Mutation review of a nanobody against a rhodanese-related sulfurtransferase

The target was a rhodanese-related sulfurtransferase from Campylobacterales.

Target sequence: MNAYPTKDLFREKRKLPIIDIRTEQEWIQTGILEKSHTITFFDEMGNYNIESFLAELHGIIGKGKDNEFMLICRTGSRTGQIANYLAQSGYKPINLAGGIHYVLAQKSYEIVPYKK

Starting nanobody sequence: QVQLVESGGGLVQAGGSLRLSCAASGSITIIFFMGWYRQAPGKQREVVATSNDDGDTYYADSVKGRFTISRDNDKNTVDLQMNNLKPEDTADYYCRALIPSPVRIFDEYWGQGTQVTVSS

Modelled complex:
Amino acid sequence: MNAYPTKDLFREKRKLPIIDIRTEQEWIQTGILEKSHTITFFDEMGNYNIESFLAELHGIIGKGKDNEFMLICRTGSRTGQIANYLAQSGYKPINLAGGIHYVLAQKSYEIVPYKK
Amino acid sequence: QVQLVESGGGLVQAGGSLRLSCAASGSITIIFFMGWYRQAPGKQREVVATSNDDGDTYYADSVKGRFTISRDNDKNTVDLQMNNLKPEDTADYYCRALIPSPVRIFDEYWGQGTQVTVSS
């Protein structure tokens, strides 16, 4: 499912975890959505490991595939492709279309500094 | 099927410049990542510069300020402008692309490489 990260979406889906799949450098540069979980999918070299990503994801959403969760990246492109893959595997992702750039432009959610 | 073809390699003196180009052809919906990698004899392949489909770029520390990656999504090309070349930049340079796939998240494609030699 794709959805723009509007104030209304965040209010409606306030209980769902938000997974920020960007790199640490990106988190430092922009900050992150308040209470979001930072789990890098693509490293800066363009490499990824789906098993490692899923292990971290399960630490947040549990072992089953029935719980919804939100995915965010810079513009929604990376998370759009990842969400499509996860949905075909039975997960329930919500891709935040437009990414953190949309959130920053619309001021639709609290952005906080990234702390290691 | 997708094919990547590199061009622009050659012999250049230290301090000189080269521009590498990589063109992707075939059945392409969208190219998610394009990047340049290099491998010197007896060494592991390393990333040089990458560009994703929303315009973010990455540069290895060893090339920052000297190399510039640029991407043309309409032509499915990625170029690497290499300035102030040093002998340690001598390597085979490879283009890589990631294209969406329903089976593997992305299909990965590599070019055959182009040789860059920087003489001192």
């Amino acid at each position: 499912m794709n959805a723009y990260p509007t104030k209304d979406l965040f209010r409606e889906k306030r209980k769902l975890p938000i997974i920020d799949i960007r790199t640490e450098q990106e988190w430092i540069q922009t900050g992150i959505l308040e209470k979001s979980h930072t789990i890098t999918f693509f490293d800066e070299m363009g490499n990824y490991n789906i098993e490692s990503f899923l292990a971290e994801l399960h630490g947040i959403i549990g072992k089953g595939k029935d719980n919804e969760f939100m995915l965010i990246c810079r513009t929604g492109s990376r998370t759009g492709q990842i969400a499509n893959y996860l949905a075909q595997s039975g997960y329930k992702p919500i891709n935040l279309a437009g990414g953190i750039h949309y959130v920053l432009a619309q001021k639709s959610y609290e952005i906080v500094p990234y702390k290691k | 099927q997708v094919q990547l073809v590199e061009s622009g390699g050659g012999l250049v003196q230290a301090g000189g410049s080269l521009r590498l180009s990589c063109a992707a052809s075939g059945s392409i919906t969208i190219i998610f990542f394009m990047g340049w990698y290099r491998q010197a004899p007896g060494k592991q392949r390393e990333v040089v510069a990458t560009s994703n489909d929303d315009g973010d770029t990455y540069y290895a520390d060893s090339v920052k300020g000297r190399f510039t990656i640029s991407r043309d999504n309409d032509k499915n090309t990625v170029d690497l402008q290499m300035n102030n070349l040093k002998p340690e930049d001598t390597a085979d340079y490879y283009c890589r692309a990631l294209i969406p796939s329903p089976v593997r998240i992305f299909d990965e494609y590599w070019g055959q490489g182009t040789q860059v030699t920087v003489s001192s």

Every structure and outcome described here came from computational prediction, and none was measured.

Round 1 tried I105P in CDR3, and judged against the starting design, its predicted hold was neither firmer nor looser. Proline kept isoleucine's packing against target Phe41, Tyr48, Ile50 and Tyr85 and its backbone hydrogen bond to Gln81, suggesting that either nonpolar residue suited this largely aromatic patch. The starting design remained the incumbent.

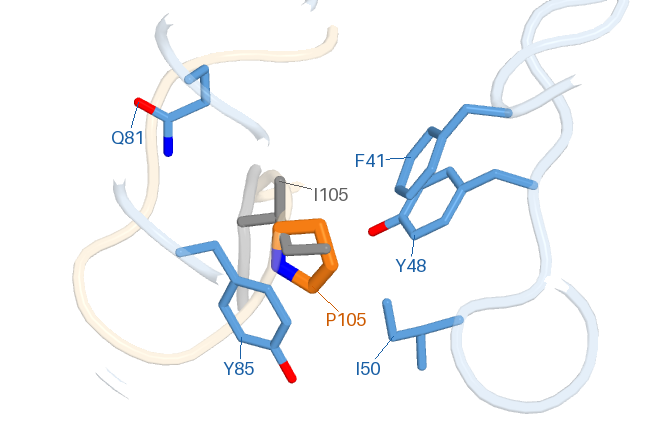
I105P beside target Phe41, Tyr48, Ile50, Gln81 and Tyr85, with the old side chain gray, the new one orange and target residues blue. Each close-up shows one of several predicted models, with close polar atoms joined by dashes; the text follows the consensus of the predictions, so the two can differ.

Round 2 made P102T in CDR3, with no change in binding expected to result. Proline and threonine alike only grazed target Gln88, so the added hydroxyl apparently had little to engage. Pro102 stayed.

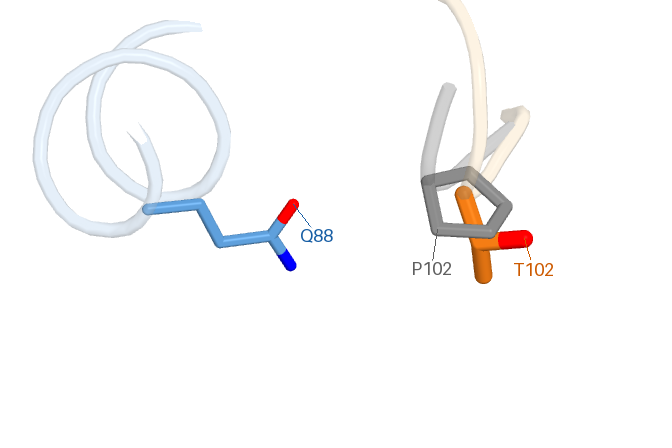
P102T near target Gln88.

In round 3, the Y58W+R104K form was predicted to perform on a par with the incumbent and was not kept. In CDR2, the larger tryptophan rested against target Glu44, which tyrosine had only brushed. In CDR3, Lys104 lacked the backbone hydrogen bond Arg104 had made to target Tyr48.

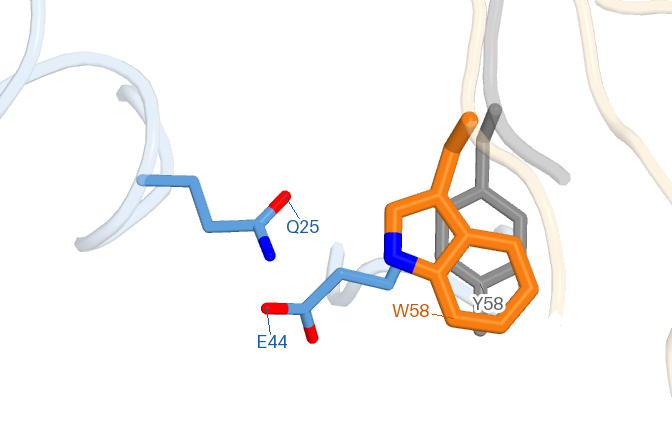
Y58W with target Gln25 and Glu44.

Round 4 produced Y58F+S101P, modelled as probably a weaker binder than the incumbent and set aside. Phe58 packed against target Glu44, while Pro101 in CDR3 lost serine's light touch on target Gln81. Binder Ile105 also traded target Ile50 for Ile82. Proline may have constrained the loop, but neither mutation was tested alone.

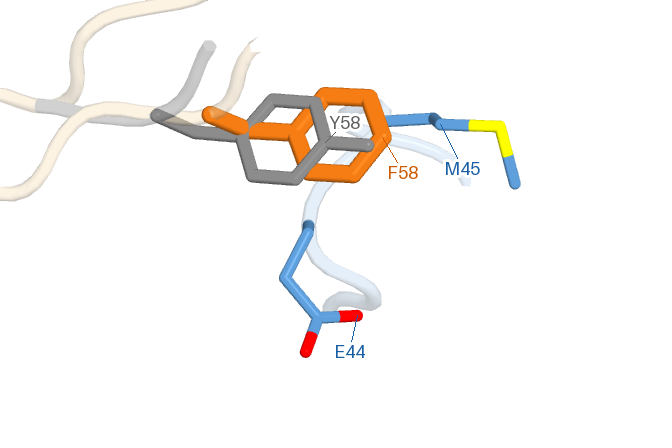
Y58F with target Glu44 and Met45.

Round 5 flagged I105V for a possible gain in predicted affinity, and it became the incumbent. The shorter valine still reached target Phe41, Tyr48, Ile50 and Tyr85 but lost the backbone bond to Gln81. Binder Phe32 took over from Pro100 in packing against that glutamine. These contacts did not clearly explain the gain.

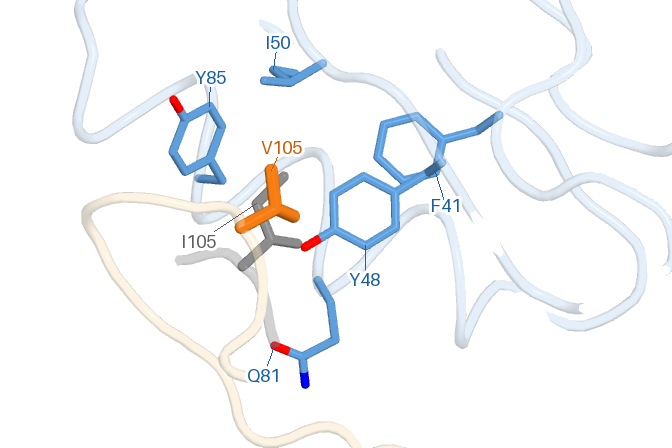
I105V among target Phe41, Tyr48, Ile50, Gln81 and Tyr85.

Round 6 tried F33W+V105P, and judged against the incumbent, its computed hold was firmer, so both were carried forward. In CDR1, Phe33 had lacked a steady partner, whereas the broader tryptophan ring lay against target Phe42, Met45, Gly46 and Arg78. Pro105 gave up target Phe41 but restored the backbone bond to Gln81. The pose shifted, with binder Asp54 gaining a salt bridge to target Arg78 and framework Tyr37 leaving target Met45. Filling unused space was a plausible benefit, though the credit belonged to the pair.

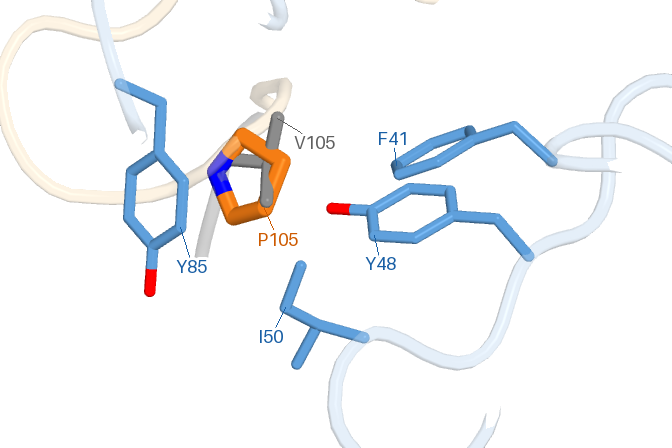
V105P among target Phe41, Tyr48, Ile50 and Tyr85.

Round 7 made Y58K, and the expected result was a loss of binding. Tyrosine had been resting on target Glu44 and Met45, while lysine merely skimmed Thr23, Glu26 and Glu44. Binder Trp33 also lost target Met45. Despite the nearby acids, a flat ring seemed more useful than a flexible positive side chain, and Tyr58 stayed.

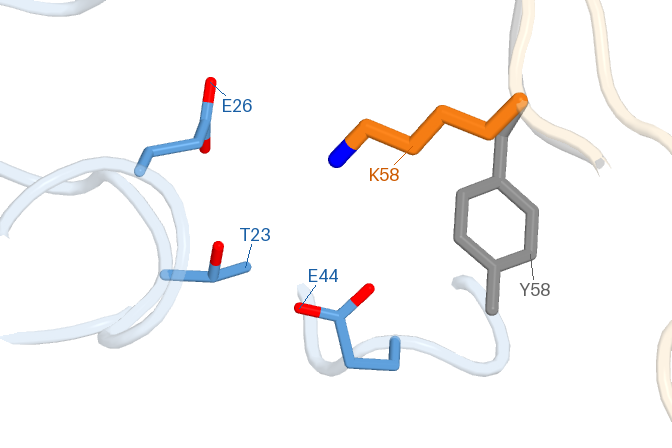
Y58K near target Thr23, Glu26 and Glu44, with the old binder laid onto the new pose.

In round 8, the F32L form was modelled as performing on a par with the incumbent and was not adopted. This CDR1 position exchanged packing on target Ser77, Arg78 and Gln81 for Phe42. New packing by binder Leu98 and Pro100 may have offset lost polar bonds to target Arg78 and Gln81.

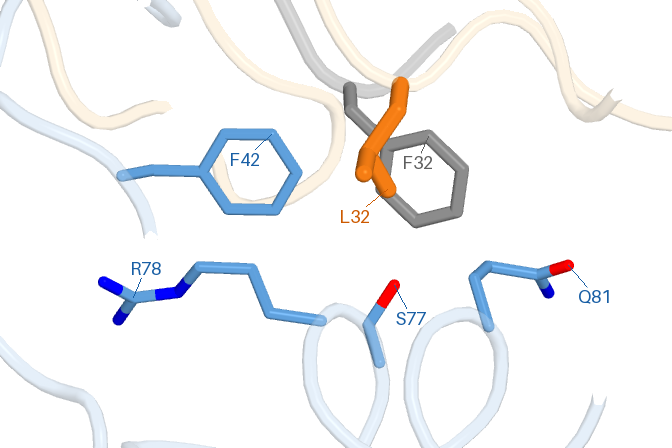
F32L with target Phe42, Ser77, Arg78 and Gln81.

Round 9 produced F32Y+W33F, which was predicted to be probably the weaker binder and was dropped. Tyr32 kept target Ser77 and Gln81 but lost Arg78, and Phe33 retained only target Gly46 from tryptophan's wide footprint. That fitted a need for the larger ring at binder position 33, although Tyr32 could have shared the blame.

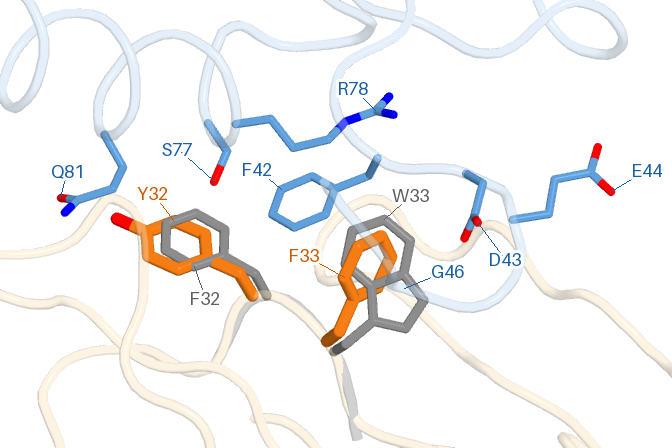
F32Y+W33F with target Phe42, Gly46, Ser77, Arg78 and Gln81.

Round 10 flagged R104K+F106Y for a possible large loss of computed affinity, and neither was kept. Lys104, like arginine, only grazed the target. In CDR3, Phe106 had nestled among target Phe41, Phe42, Tyr48, Gln81 and Ile82; tyrosine lost Phe41, Ile82 and a backbone bond to Tyr48. A hydroxyl may have been unwelcome in this nonpolar site, but its effect was not isolated.

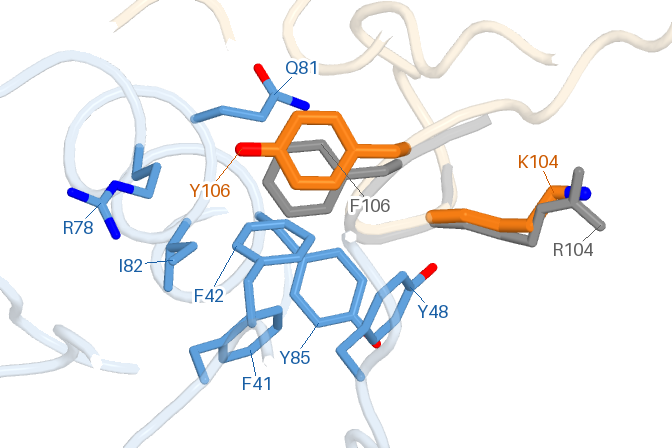
R104K+F106Y with target Phe41, Phe42, Tyr48, Gln81, Ile82 and Tyr85.

Round 11 tried R96N+P105D, both in CDR3, and against the incumbent its predicted hold was far looser. The variant could not be placed reliably and was discarded. Asparagine may have been too short to keep Arg96's bond to the target Gly46 backbone, and aspartate would have put a charge where proline met target Tyr48, Ile50 and Tyr85.

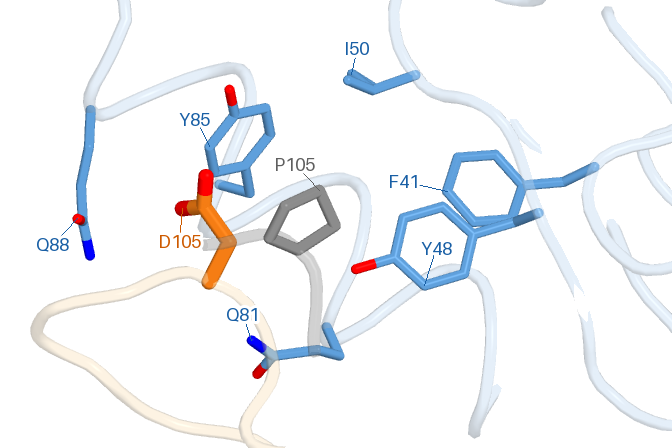
P105D laid onto the earlier design's pose, near target Phe41, Tyr48, Ile50 and Tyr85.

Round 12 made R96K, and the modelled result was a large loss of binding. Lysine kept the charge but hydrogen-bonded to target Asn47 and the Met45 backbone instead of the Gly46 backbone. This single mutation suggested that arginine's reach and flat guanidinium group mattered beyond charge. Arg96 stayed.

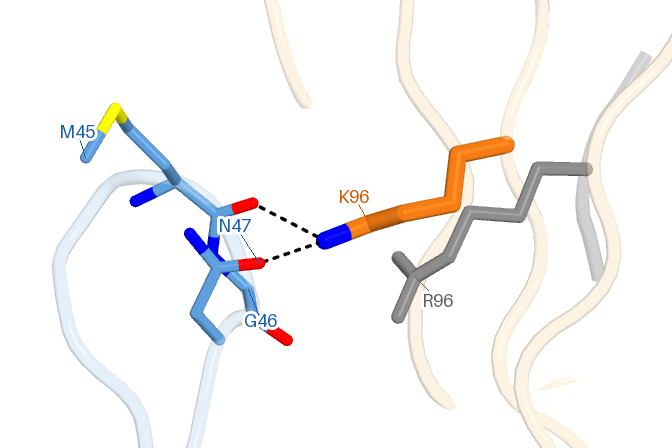
R96K beside target Met45, Gly46 and Asn47.

In round 13, the D54H form was predicted to perform better than the incumbent and replaced it. In CDR2, aspartate had hydrogen-bonded to target Arg74 and Thr75 and formed a salt bridge with Arg78. Histidine simply packed against Arg74 and Thr75, and binder Asp53 lost its bond to target Ser77. Ring packing may have been worth more than polar bonds that compete with water, though the contacts alone did not settle this.

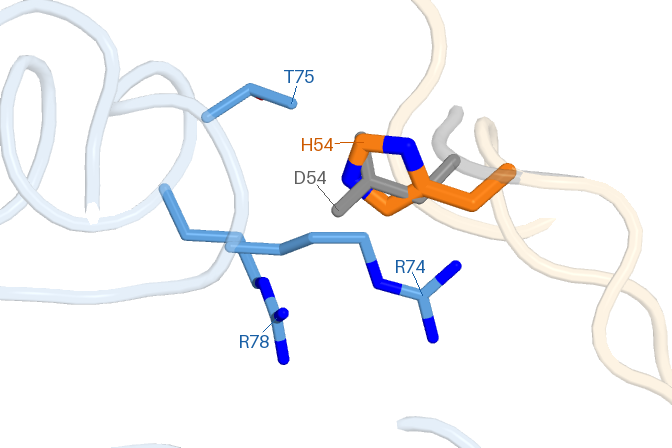
D54H beside target Arg74, Thr75 and Arg78.

Round 14 produced R96Y+P100L, computed to be probably a far weaker binder than the incumbent and rejected. No dependable pose emerged. In CDR3, Pro100 had only brushed target Gln81, whereas Arg96 had bonded to the target Gly46 backbone. Given round 12, losing arginine was the likelier cause.

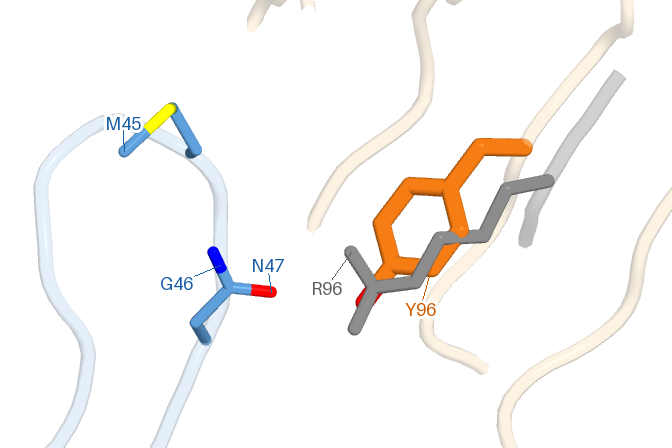
R96Y with target Met45, Gly46 and Asn47.

Round 15 flagged D56G+P100I for a possible large drop in predicted affinity, and the incumbent stood. Glycine removed the salt bridge from CDR2 Asp56 to target Arg74, along with a close like-charge approach to Glu26. Ile100 added packing on target Gln81. The lost bridge may have outweighed these apparent benefits, or replacing proline may have loosened CDR3.

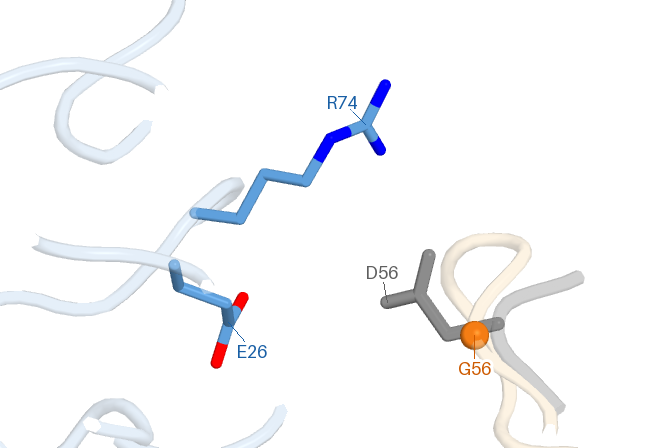
D56G near target Glu26 and Arg74.

Round 16 tried F32Y+P105V, whose modelled hold was far looser than the incumbent's, so neither was retained. Tyr32 lost target Gln81, and Val105 left target Tyr48 and Ile50 for Ile82 while keeping Tyr85. Valine had helped in round 5, so the cost probably lay with Tyr32 or with valine's changed surroundings.

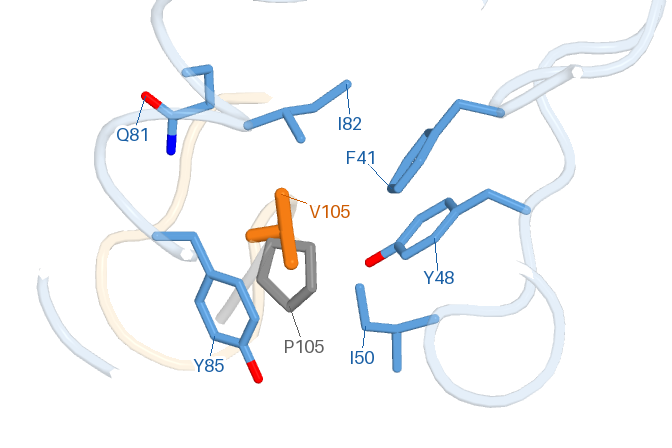
P105V among target Tyr48, Ile50, Gln81, Ile82 and Tyr85.

Round 17 made R104A+F106M, with no change in binding expected, and the incumbent stayed. Ala104 gained a backbone bond to target Gln81, while Met106 kept only target Phe42 of phenylalanine's partners. The contacts did not explain why so much lost packing was tolerated.

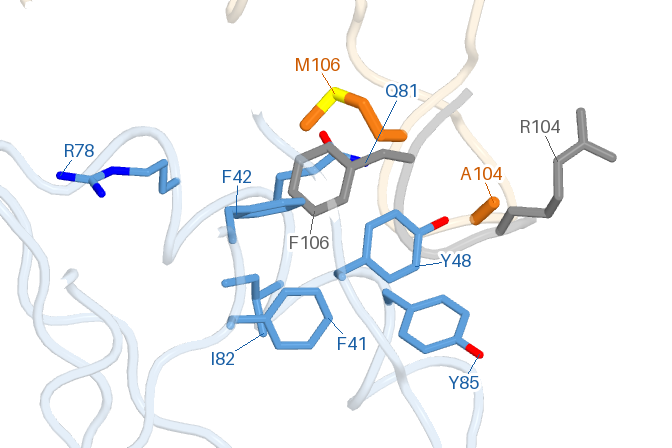
R104A+F106M with target Phe41, Phe42, Tyr48, Gln81, Ile82 and Tyr85.

In round 18, the D53E+L98I form was predicted to outperform the incumbent, and both were kept. In CDR2, the longer Glu53 just reached target Ser77 and Arg78, where aspartate no longer had a steady contact. In CDR3, Ile98 packed against target Phe42 as leucine had. Binder Arg96 added bonds to target Asn47 and the Met45 backbone, and binder Trp33 added packing on target Glu44. The benefit may therefore have been indirect, and could not be assigned to either mutation.

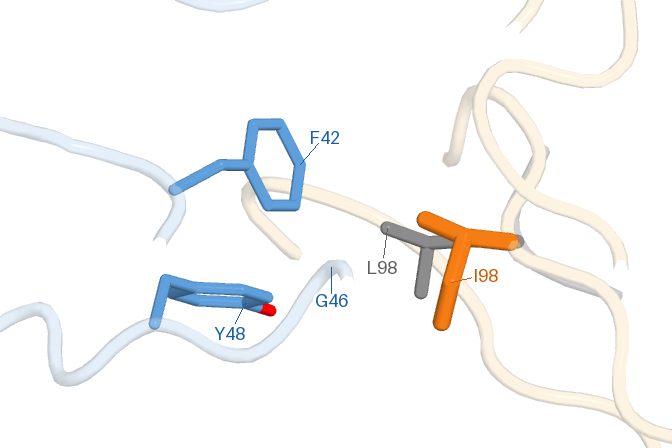
L98I with target Phe42, Gly46 and Tyr48.

The best design overall carried F33W+D53E+D54H+L98I+I105P. It was predicted to bind far better than the start, with a confidently modelled interface.

Final sequence: QVQLVESGGGLVQAGGSLRLSCAASGSITIIFWMGWYRQAPGKQREVVATSNEHGDTYYADSVKGRFTISRDNDKNTVDLQMNNLKPEDTADYYCRAIIPSPVRPFDEYWGQGTQVTVSS

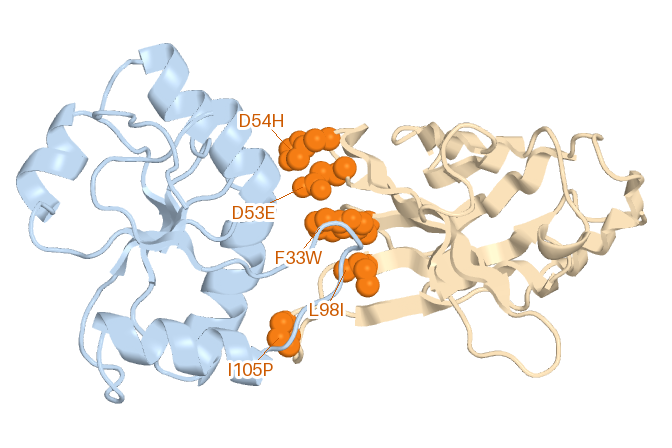
The whole final complex, with the target pale blue, the binder pale orange and side chains that differ from the start as orange spheres.

The predictions favored a binder that covered the target loop from Phe41 to Tyr48 and hydrogen-bonded to its backbone. Binder Arg96 was the clearest requirement, since even lysine failed to replace it. Around it, the favored side chains were a broad ring at Trp33, an aromatic at position 58 against target Glu44 and Met45, and a branched nonpolar residue at 98 against target Phe42.

On the target patch formed by Phe41, Tyr48, Ile50, Ile82 and Tyr85, the predictions favored nonpolar binder residues: proline or valine at 105, depending on the surrounding design, and phenylalanine at 106, with methionine tolerated alongside Ala104. Near target Arg74, they favored histidine at binder position 54 and a retained aspartate at 56.

The clearest things to avoid were replacing binder Arg96 and putting lysine at 58. Tyrosine at 32 or 106, aspartate at 105, glycine at 56, proline at 101 and larger residues at 100 also accompanied predicted losses, but only in paired mutations, so their individual costs remained uncertain.